# Nanobody replacements at the surface of an archaeal Sm-like protein

The binder covered a patch of a putative archaeal snRNP Sm-like protein where a helix leads through a loop into β-strands. This surface combined hydrophobic side chains and exposed backbone with nearby charged residues. The binder was a 125-residue nanobody, numbered sequentially along its chain.

Target sequence: MTRPFDELTKVLGQQVLVRLKGDRIVRGTLASFDVHLNIILENAEELANNEEQSVKEKYPKIMVRGDNIIFIAL

Starting nanobody: QVQLQESGGGLVQAGGSLRLSCAASGRTDDIIAMGWFRQAPGKEREFVAAIYWKSGSTKYVDSVKGRFTISRDNSKNTVYLEMNSLKPEDTAVYYCGAIADGTGLITEPERYDYWGQGTQVTVSS

Structure prediction before any mutation:
Amino acid sequence: MTRPFDELTKVLGQQVLVRLKGDRIVRGTLASFDVHLNIILENAEELANNEEQSVKEKYPKIMVRGDNIIFIAL
Amino acid sequence: QVQLQESGGGLVQAGGSLRLSCAASGRTDDIIAMGWFRQAPGKEREFVAAIYWKSGSTKYVDSVKGRFTISRDNSKNTVYLEMNSLKPEDTAVYYCGAIADGTGLITEPERYDYWGQGTQVTVSS
């Protein structure tokens, strides 16, 4: 049986795109997650919410609280 | 519930090569990642390399990049560490670890649920 967190396990170590509350977009390497969907992203980039999705800011490592996540594009 | 068995250690001259193997047995379906750590006398266990089991993505400590390659054979539940251009500073006991319960950072030894008994690698000058 495949559960939603099993799908996240498949992409550990790969780049994901994350939509956050406040219409913010972050992409980065999914390094870890927990049962509350708190995630660690490595080499993370916050993207401008525009057609070009230019990089607004870079972070070597961030934790994103699960309650701020709208979706994760797999 | 997961047993790990390392092999392939030994004595080698500086500049030489070794291939370590780690075979997993038991309840292996839940393995999320496998990694190699090393411990020299008087030092803490140090991250060397790891591989995420499903994606195949790898991570290395900077001091081994370009010299060591981690790979896997899912059909045999085995991970390998190809060590090239060995230096005396690579001398250590090499341990295989597995993450199977929950997720954690693959570089942190305290996140690993299972460990092998270690295999000695000695690099002489």
């Amino acid at each position: 049986m495949t559960r939603p967190f099993d799908e996240l396990t498949k992409v550990l170590g790969q780049q994901v795109l994350v939509r956050l509350k406040g219409d913010r977009i972050v992409r980065g390497t999914l390094a870890s997650f927990d049962v509350h969907l708190n995630i660690i992203l490595e080499n993370a980039e916050e993207l401008a919410n525009n057609e070009e999705q230019s990089v607004k800011e870079k972070y070597p490592k961030i934790m994103v609280r699960g309650d701020n996540i709208i979706f994760i594009a797999l | 519930q997961v047993q790990l068995q390392e092999s392939g250690g030994g004595l080698v001259q500086a500049g030489g090569s070794l291939r370590l193997s780690c075979a997993a047995s038991g309840r292996t379906d839940d393995i999320i990642a496998m990694g190699w750590f090393r411990q020299a006398p008087g030092k803490e266990r140090e991250f060397v390399a790891a591989i995420y089991w499903k994606s195949g993505s790898t991570k290395y400590v900077d001091s081994v990049k370009g010299r060591f390659t981690i790979s896997r054979d899912n059909s045999k539940n085995t991970v390998y560490l190809e060590m090239n251009s060995l230096k005396p500073e690579d001398t250590a006991v090499y341990y295989c670890g597995a993450i199977a319960d929950g997720t954690g950072l693959i570089t942190e030894p305290e996140r690993y649920d299972y460990w092998g008994q270690g295999t000695q690698v000695t690099v002489s000058s």

All structures and binding outcomes here were computed rather than measured. Each step was compared with the reference, the best design up to that point. Replacements always refer to the nanobody, and the residues they contacted belong to the target.

## The CDR2 and CDR3 contacts

Step 1 combined Tyr52Phe, Thr103Ala and Arg111Lys. In CDR2, Tyr52 lay against target Leu12 and Gly13 and hydrogen-bonded to the Ala31 backbone. In CDR3, Thr103 rested on Phe33, while Arg111 had no steady contact. Engineered into the reference, the set loosened predicted binding. No reliable pose emerged. Losing the tyrosine hydroxyl may have mattered here, but the replacements could not be separated.

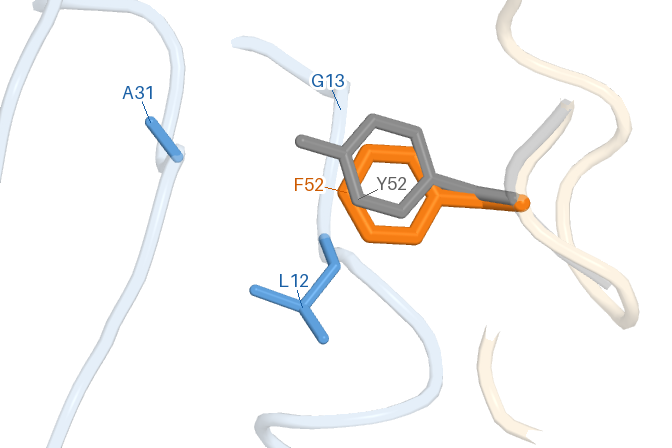
Tyr52Phe, laid onto the earlier pose near target Leu12, Gly13 and Ala31, with the old side chain gray, the new one orange and target residues blue. These views use one predicted model apiece and draw its polar contacts as dashes; some don't hold up in repeat predictions, and the text doesn't count them.

Step 2 paired Tyr52Phe, again removing the hydroxyl near Ala31, with Pro109Val at a CDR3 position that made no lasting contact. Under this pair, predicted binding was worse. The pose was uncertain. Proline restrains a loop, so its loss offered a possible cause besides the missing hydroxyl.

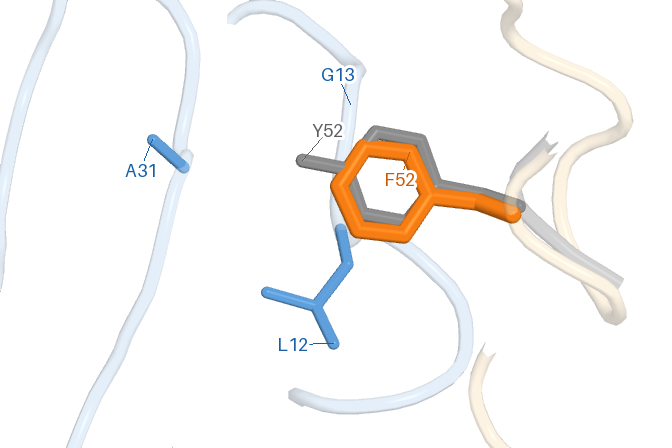
Tyr52Phe beside target Leu12, Gly13 and Ala31.

Step 3 made Lys59His in CDR2, where the lysine formed a salt bridge with target Glu42. Predicted binding under this replacement was impaired. The variant could not be placed with confidence. Histidine is shorter and mostly uncharged at neutral pH, so it probably could not sustain the bridge.

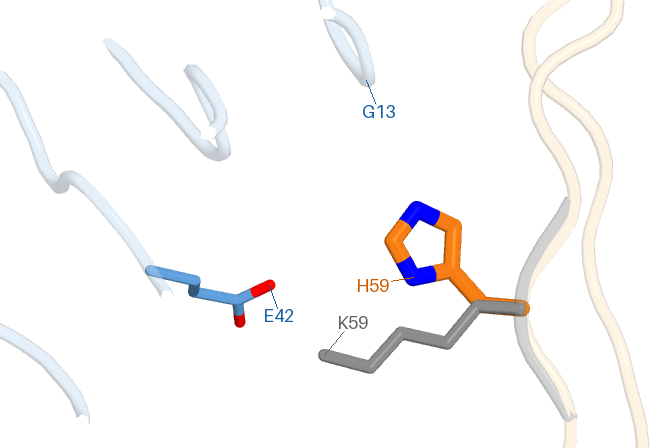
Lys59His, laid onto the earlier pose near target Gly13 and Glu42.

Step 4 combined Met34Val, Tyr52Phe and Gly104Ala. Met34 in CDR1 had no steady contact, Tyr52 lay on Leu12 and Gly13, and Gly104 in CDR3 grazed Ala31 and Ser32. In terms of predicted binding, the variant was inferior to the reference. It lacked a dependable pose. A methyl group at 104 may have crowded the target strand, although this was not tested alone.

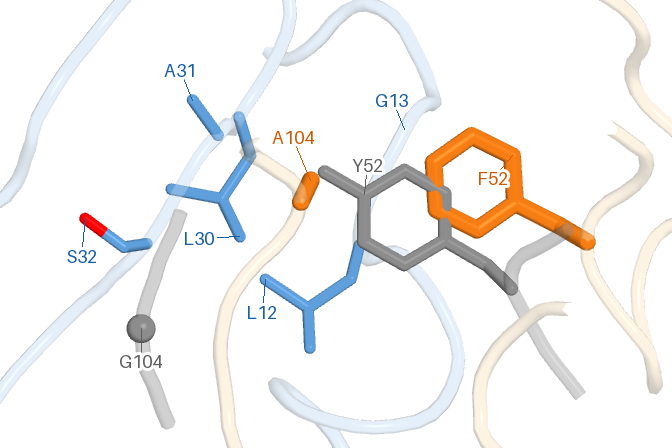
Tyr52Phe and Gly104Ala near target Leu12, Gly13, Ala31 and Ser32.

Step 5 made Gly102Ala, Thr103Ala and Thr107Asp in CDR3. Of the old residues, only Thr103 had a steady contact, with Phe33. The set was predicted to be affinity-enhancing and became the reference. Ala103 packed against Leu12 and Phe33, and its backbone hydrogen-bonded to Ser32 and to the Phe33 backbone. Ala102 made no steady contact, and Asp107 sat near the like charge of Glu42. A smaller residue at 103 may have let the loop approach the strand, but Thr103Ala had also appeared in step 1, and the gain belonged to the set.

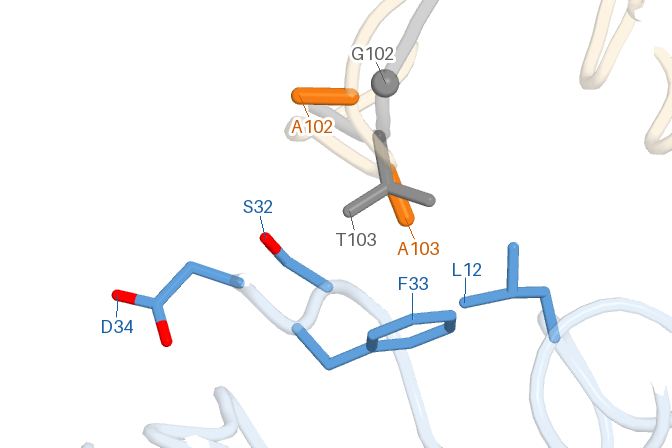
Thr103Ala and Gly102Ala near target Leu12, Ser32, Phe33 and Asp34.

## Around target Leu12 and the neighboring strand

Step 6 made Ile32Arg in CDR1, where the isoleucine lightly touched target Thr9 and Leu12. The replacement was predicted to make the nanobody a far looser binder. No credible pose was found. A long, charged side chain was probably ill suited to the hydrophobic surface of Leu12.

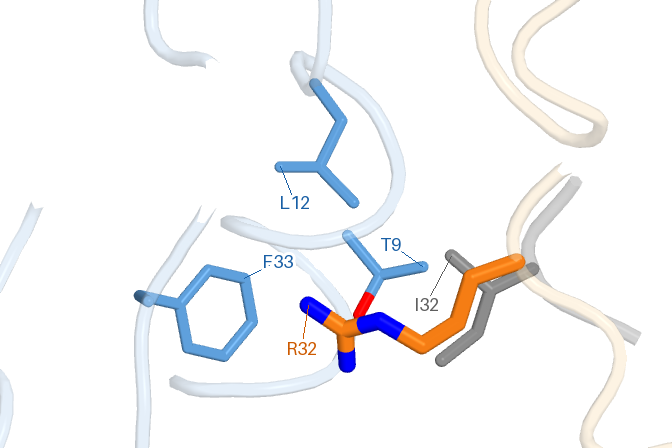
Ile32Arg near target Thr9, Leu12 and Phe33.

Step 7 made Ser55Trp in CDR2. The serine hydrogen-bonded to the Leu12 backbone and rested against Gln14. Engineered into the reference, the replacement greatly loosened predicted binding. The pose was unresolved. Tryptophan presumably could not reproduce the short hydrogen bond and was too bulky for a site so near the target backbone.

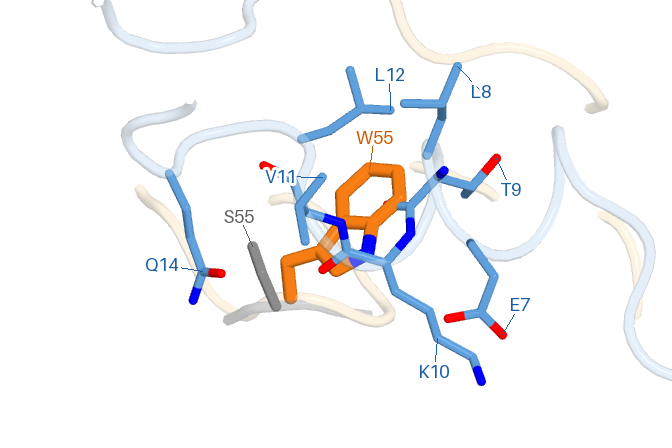
Ser55Trp, laid onto the earlier pose near target Lys10, Val11, Leu12 and Gln14.

Step 8 combined Tyr52Val, Lys54Arg and Leu105Glu. Tyr52 covered Leu12 and Gly13, Lys54 in CDR2 leaned on Lys10, and Leu105 in CDR3 packed against Ala31, Ser32 and Ile40. Under these replacements, predicted binding was far worse. No pose was trustworthy. Glutamate at 105 would put a charge on a largely nonpolar patch near Glu42, and valine at 52 would cover less surface. Either could have contributed.

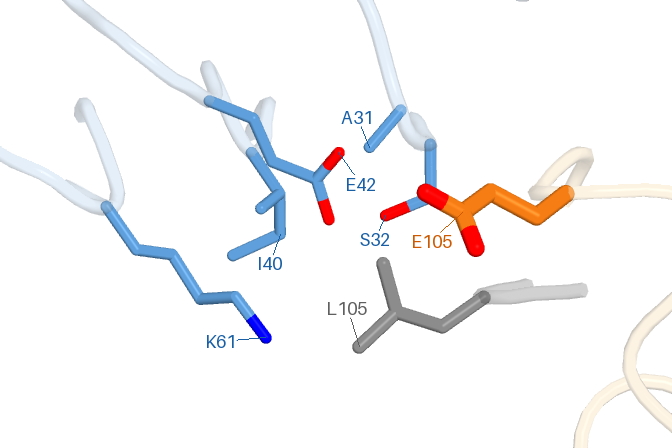
Leu105Glu near target Ala31, Ser32, Ile40, Glu42 and Lys61.

Step 9 combined Tyr52Val, Ser55Ile and Ala103Ile. Tyr52 and Ser55 held the region around Leu12, while Ala103 lay on Leu12 and Phe33 and hydrogen-bonded to the strand through its backbone. Predicted binding under this set was severely impaired. The placement was uncertain. The set removed a ring and a hydrogen-bonding hydroxyl and added branching where backbones met, so several causes were plausible.

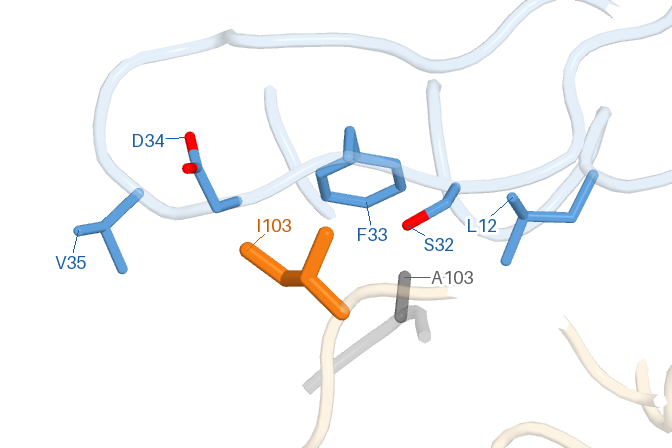
Ala103Ile, laid onto the earlier pose near target Leu12, Ser32, Phe33 and Asp34.

Step 10 made Tyr52Phe alone. In the current reference, Tyr52 packed on Leu12 and Gly13 but no longer showed its hydrogen bond to Ala31. In terms of predicted binding, the variant was superior, and it became the reference. Phe52 kept the same packing, while the CDR3 contacts shifted. Ala102 gained packing and a backbone hydrogen bond with Phe33. Ala103 came to rest on Asp34, giving up its packing on Leu12 and Phe33 and its bond to Ser32. The hydroxyl had apparently become dispensable. The earlier losses with Phe52 may have reflected its companion replacements or the original CDR3.

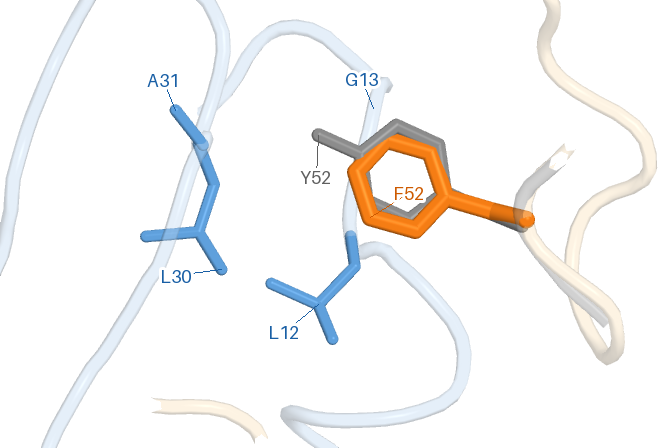
Tyr52Phe near target Leu12, Gly13, Leu30 and Ala31.

Step 11 paired Ser55Tyr with Gly104His. Ser55 bonded to the Leu12 backbone and touched Gln14, and Gly104 skimmed Ala31 and Ser32. The pair was predicted to be strongly affinity-reducing. No convincing pose remained. Both replacements put rings where small residues had sat close to the target, which suggested crowding.

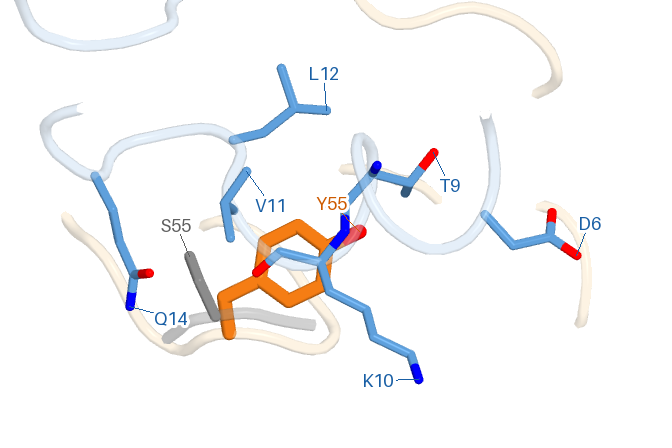
Ser55Tyr, laid onto the earlier pose near target Thr9, Lys10, Leu12 and Gln14.

## Loop positions behind the contact surface

Step 12 made Ala100Leu in CDR3, at a position with no steady target contact. The replacement was predicted to make the nanobody a tighter binder and was carried forward. Leu100 also stayed clear of the target, so contacts did not explain the gain. The larger side chain may have supported the loop from within.

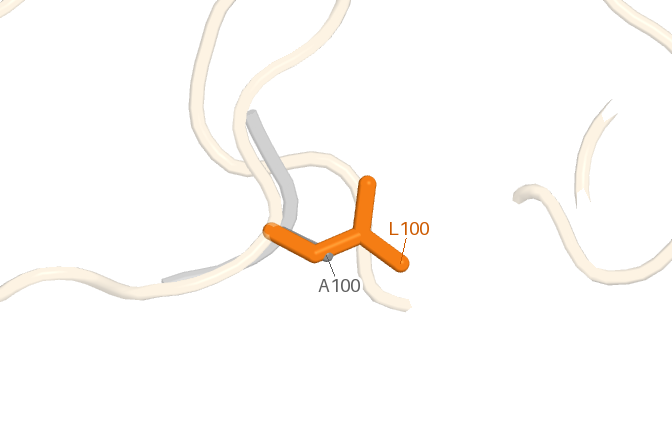
Ala100Leu, with no target residue close enough to be drawn.

Step 13 paired Met34Val in CDR1 with Ile99Leu in CDR3, neither of which had a persistent contact. Engineered into the reference, the pair tightened predicted binding, and both were retained. The new residues made no steady contact either. Altered packing beneath the loops was a possible reason, but neither replacement could be credited alone.

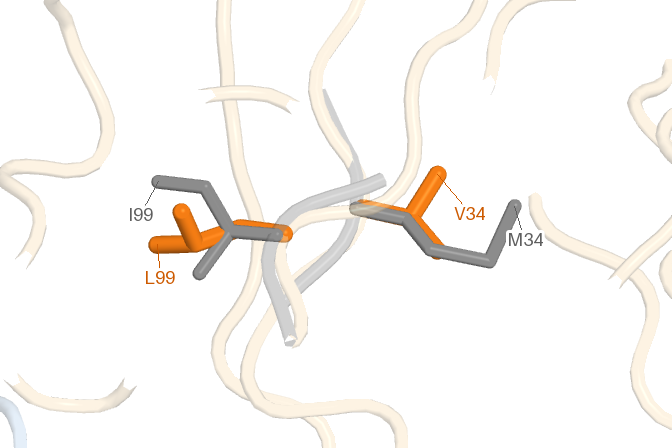
Met34Val and Ile99Leu, with no target residue close enough to be drawn.

## CDR2 over target Leu12 and Gly13

Step 14 made Phe52Ile, replacing the ring that lay across Leu12 and Gly13. Under this replacement, predicted binding was far worse. The variant had no reliable pose. Hydrophobicity alone seemed insufficient: glycine leaves the target backbone exposed, and a flat ring probably covered it better than a branched chain could.

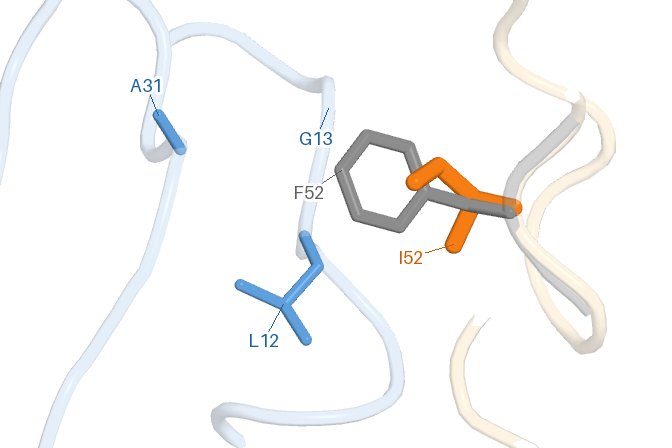
Phe52Ile, laid onto the earlier pose near target Leu12, Gly13 and Ala31.

Step 15 combined Phe52Leu, Ser55Thr and Gly104Met. Phe52 covered Leu12 and Gly13, Ser55 engaged the Leu12 backbone and Gln14, and Gly104 brushed Ala31 and Ser32. Predicted binding under this set was severely impaired. The pose was indeterminate. Threonine kept a hydroxyl, but its extra methyl, the lost ring or the long side chain at 104 could each have disturbed the fit.

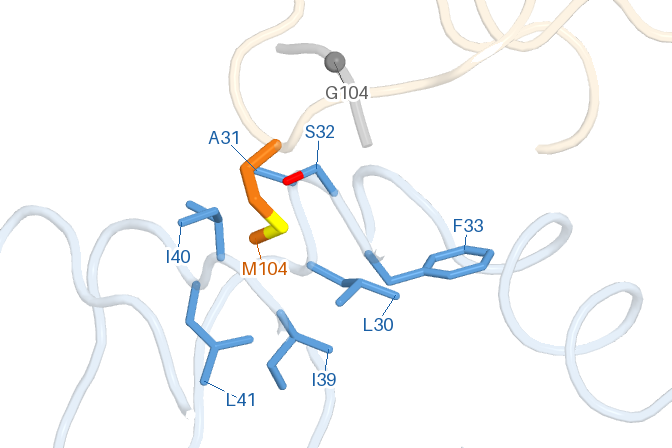
Gly104Met, laid onto the earlier pose near target Ala31, Ser32, Phe33 and Ile40.

Step 16 paired Phe52Leu with Ser57Leu. Both old residues packed on Gly13, with Phe52 also touching Leu12 and Ser57 hydrogen-bonding to the Gly13 backbone. In terms of predicted binding, the variant was far inferior to the reference. It could not be positioned confidently. Losing both the ring and the hydroxyl probably left Gly13 poorly engaged.

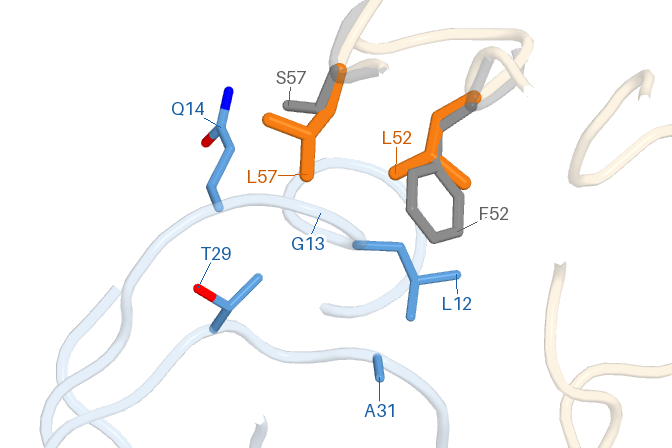
Phe52Leu and Ser57Leu, laid onto the earlier pose near target Leu12, Gly13, Gln14 and Ala31.

Step 17 made Ser57Asp alone, replacing the serine that bonded to the Gly13 backbone. The replacement was predicted to be strongly affinity-reducing. Asp57 still packed on Gly13, but the hydrogen bond was gone, and nanobody Leu105 lost contact with target Ile40. Aspartate normally cannot donate a hydrogen bond, so the site probably needed a small donor.

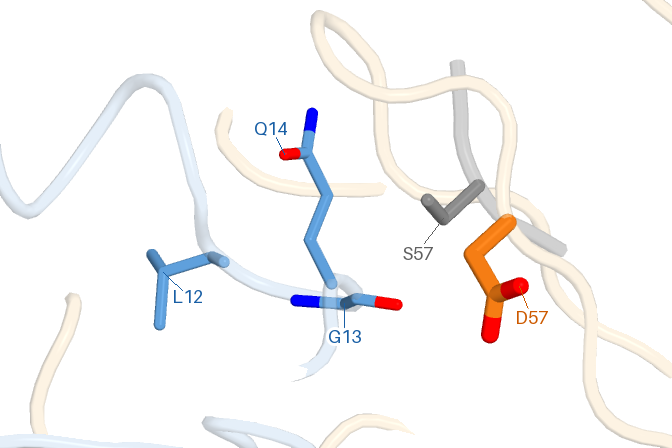
Ser57Asp near target Leu12, Gly13 and Gln14.

Step 18 paired Ile32Met with Phe52Ser. Both old residues packed on Leu12, and Phe52 extended over Gly13. The pair was predicted to make the nanobody a far looser binder. No dependable pose was obtained. Serine would leave much of this patch uncovered, consistent with the other losses of the ring, while the contribution of Met32 remained unknown.

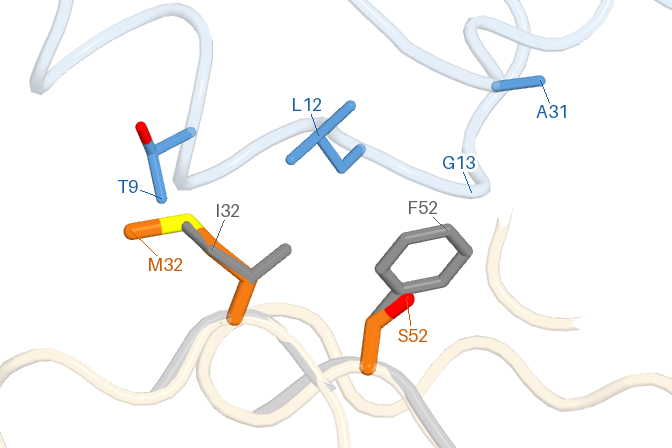
Phe52Ser and Ile32Met, laid onto the earlier pose near target Thr9, Leu12, Gly13 and Ala31.

Step 19 paired Phe52Val with Lys54Tyr. Phe52 spanned Leu12 and Gly13, whereas Lys54 by then only grazed Thr9 and Lys10. Engineered into the reference, the pair greatly loosened predicted binding. Val52 reached Leu12 but not Gly13, and Tyr54 made only a glancing contact with Thr9. The uncovered glycine was a plausible cause, though it was not isolated.

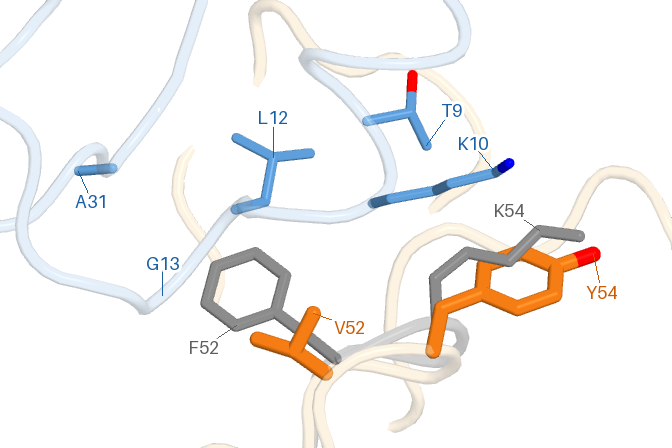
Phe52Val and Lys54Tyr near target Thr9, Lys10, Leu12 and Gly13.

## The complete interface

The best design came from step 13 and carried Met34Val, Tyr52Phe, Ile99Leu, Ala100Leu, Gly102Ala, Thr103Ala and Thr107Asp. Its predicted binding was far better than that of the starting nanobody, and its interface was modelled with confidence.

Final nanobody: QVQLQESGGGLVQAGGSLRLSCAASGRTDDIIAVGWFRQAPGKEREFVAAIFWKSGSTKYVDSVKGRFTISRDNSKNTVYLEMNSLKPEDTAVYYCGALLDAAGLIDEPERYDYWGQGTQVTVSS

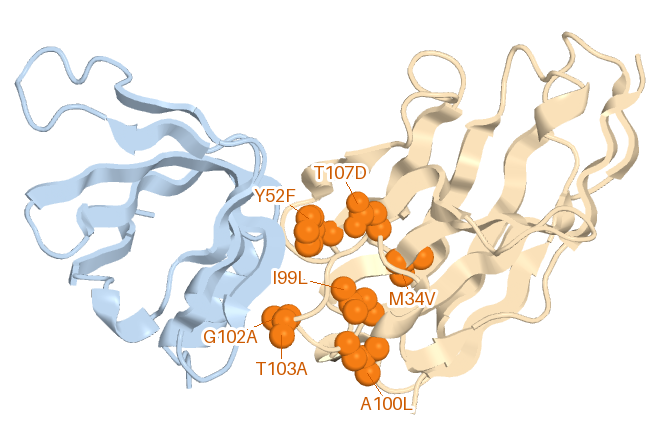
The whole final complex, with the target pale blue, the binder pale orange and side chains that differ from the start as orange spheres.

Against target Leu12 and Gly13, the predictions favored an aromatic ring at nanobody position 52, preferably phenylalanine once CDR3 had been remodelled, with hydrophobic Ile32 alongside. They favored serines at 55 and 57 for hydrogen bonds to the target backbone, and lysine at 59 to pair with Glu42. Along the strand, the preferred design used alanines at 102 and 103 to bond backbone to backbone with Phe33, glycine at 104, and leucine at 105 against Ala31 and Ile40. Leucine at 100 and the Val34 and Leu99 pair improved predicted binding without steady target contacts.

The predictions argued against non-aromatic residues at 52, arginine at 32, bulk at 55, aspartate at 57 and histidine at 59. Larger side chains at 103 or 104 and a negative charge at 105 were also disfavored, though only in combination with other replacements.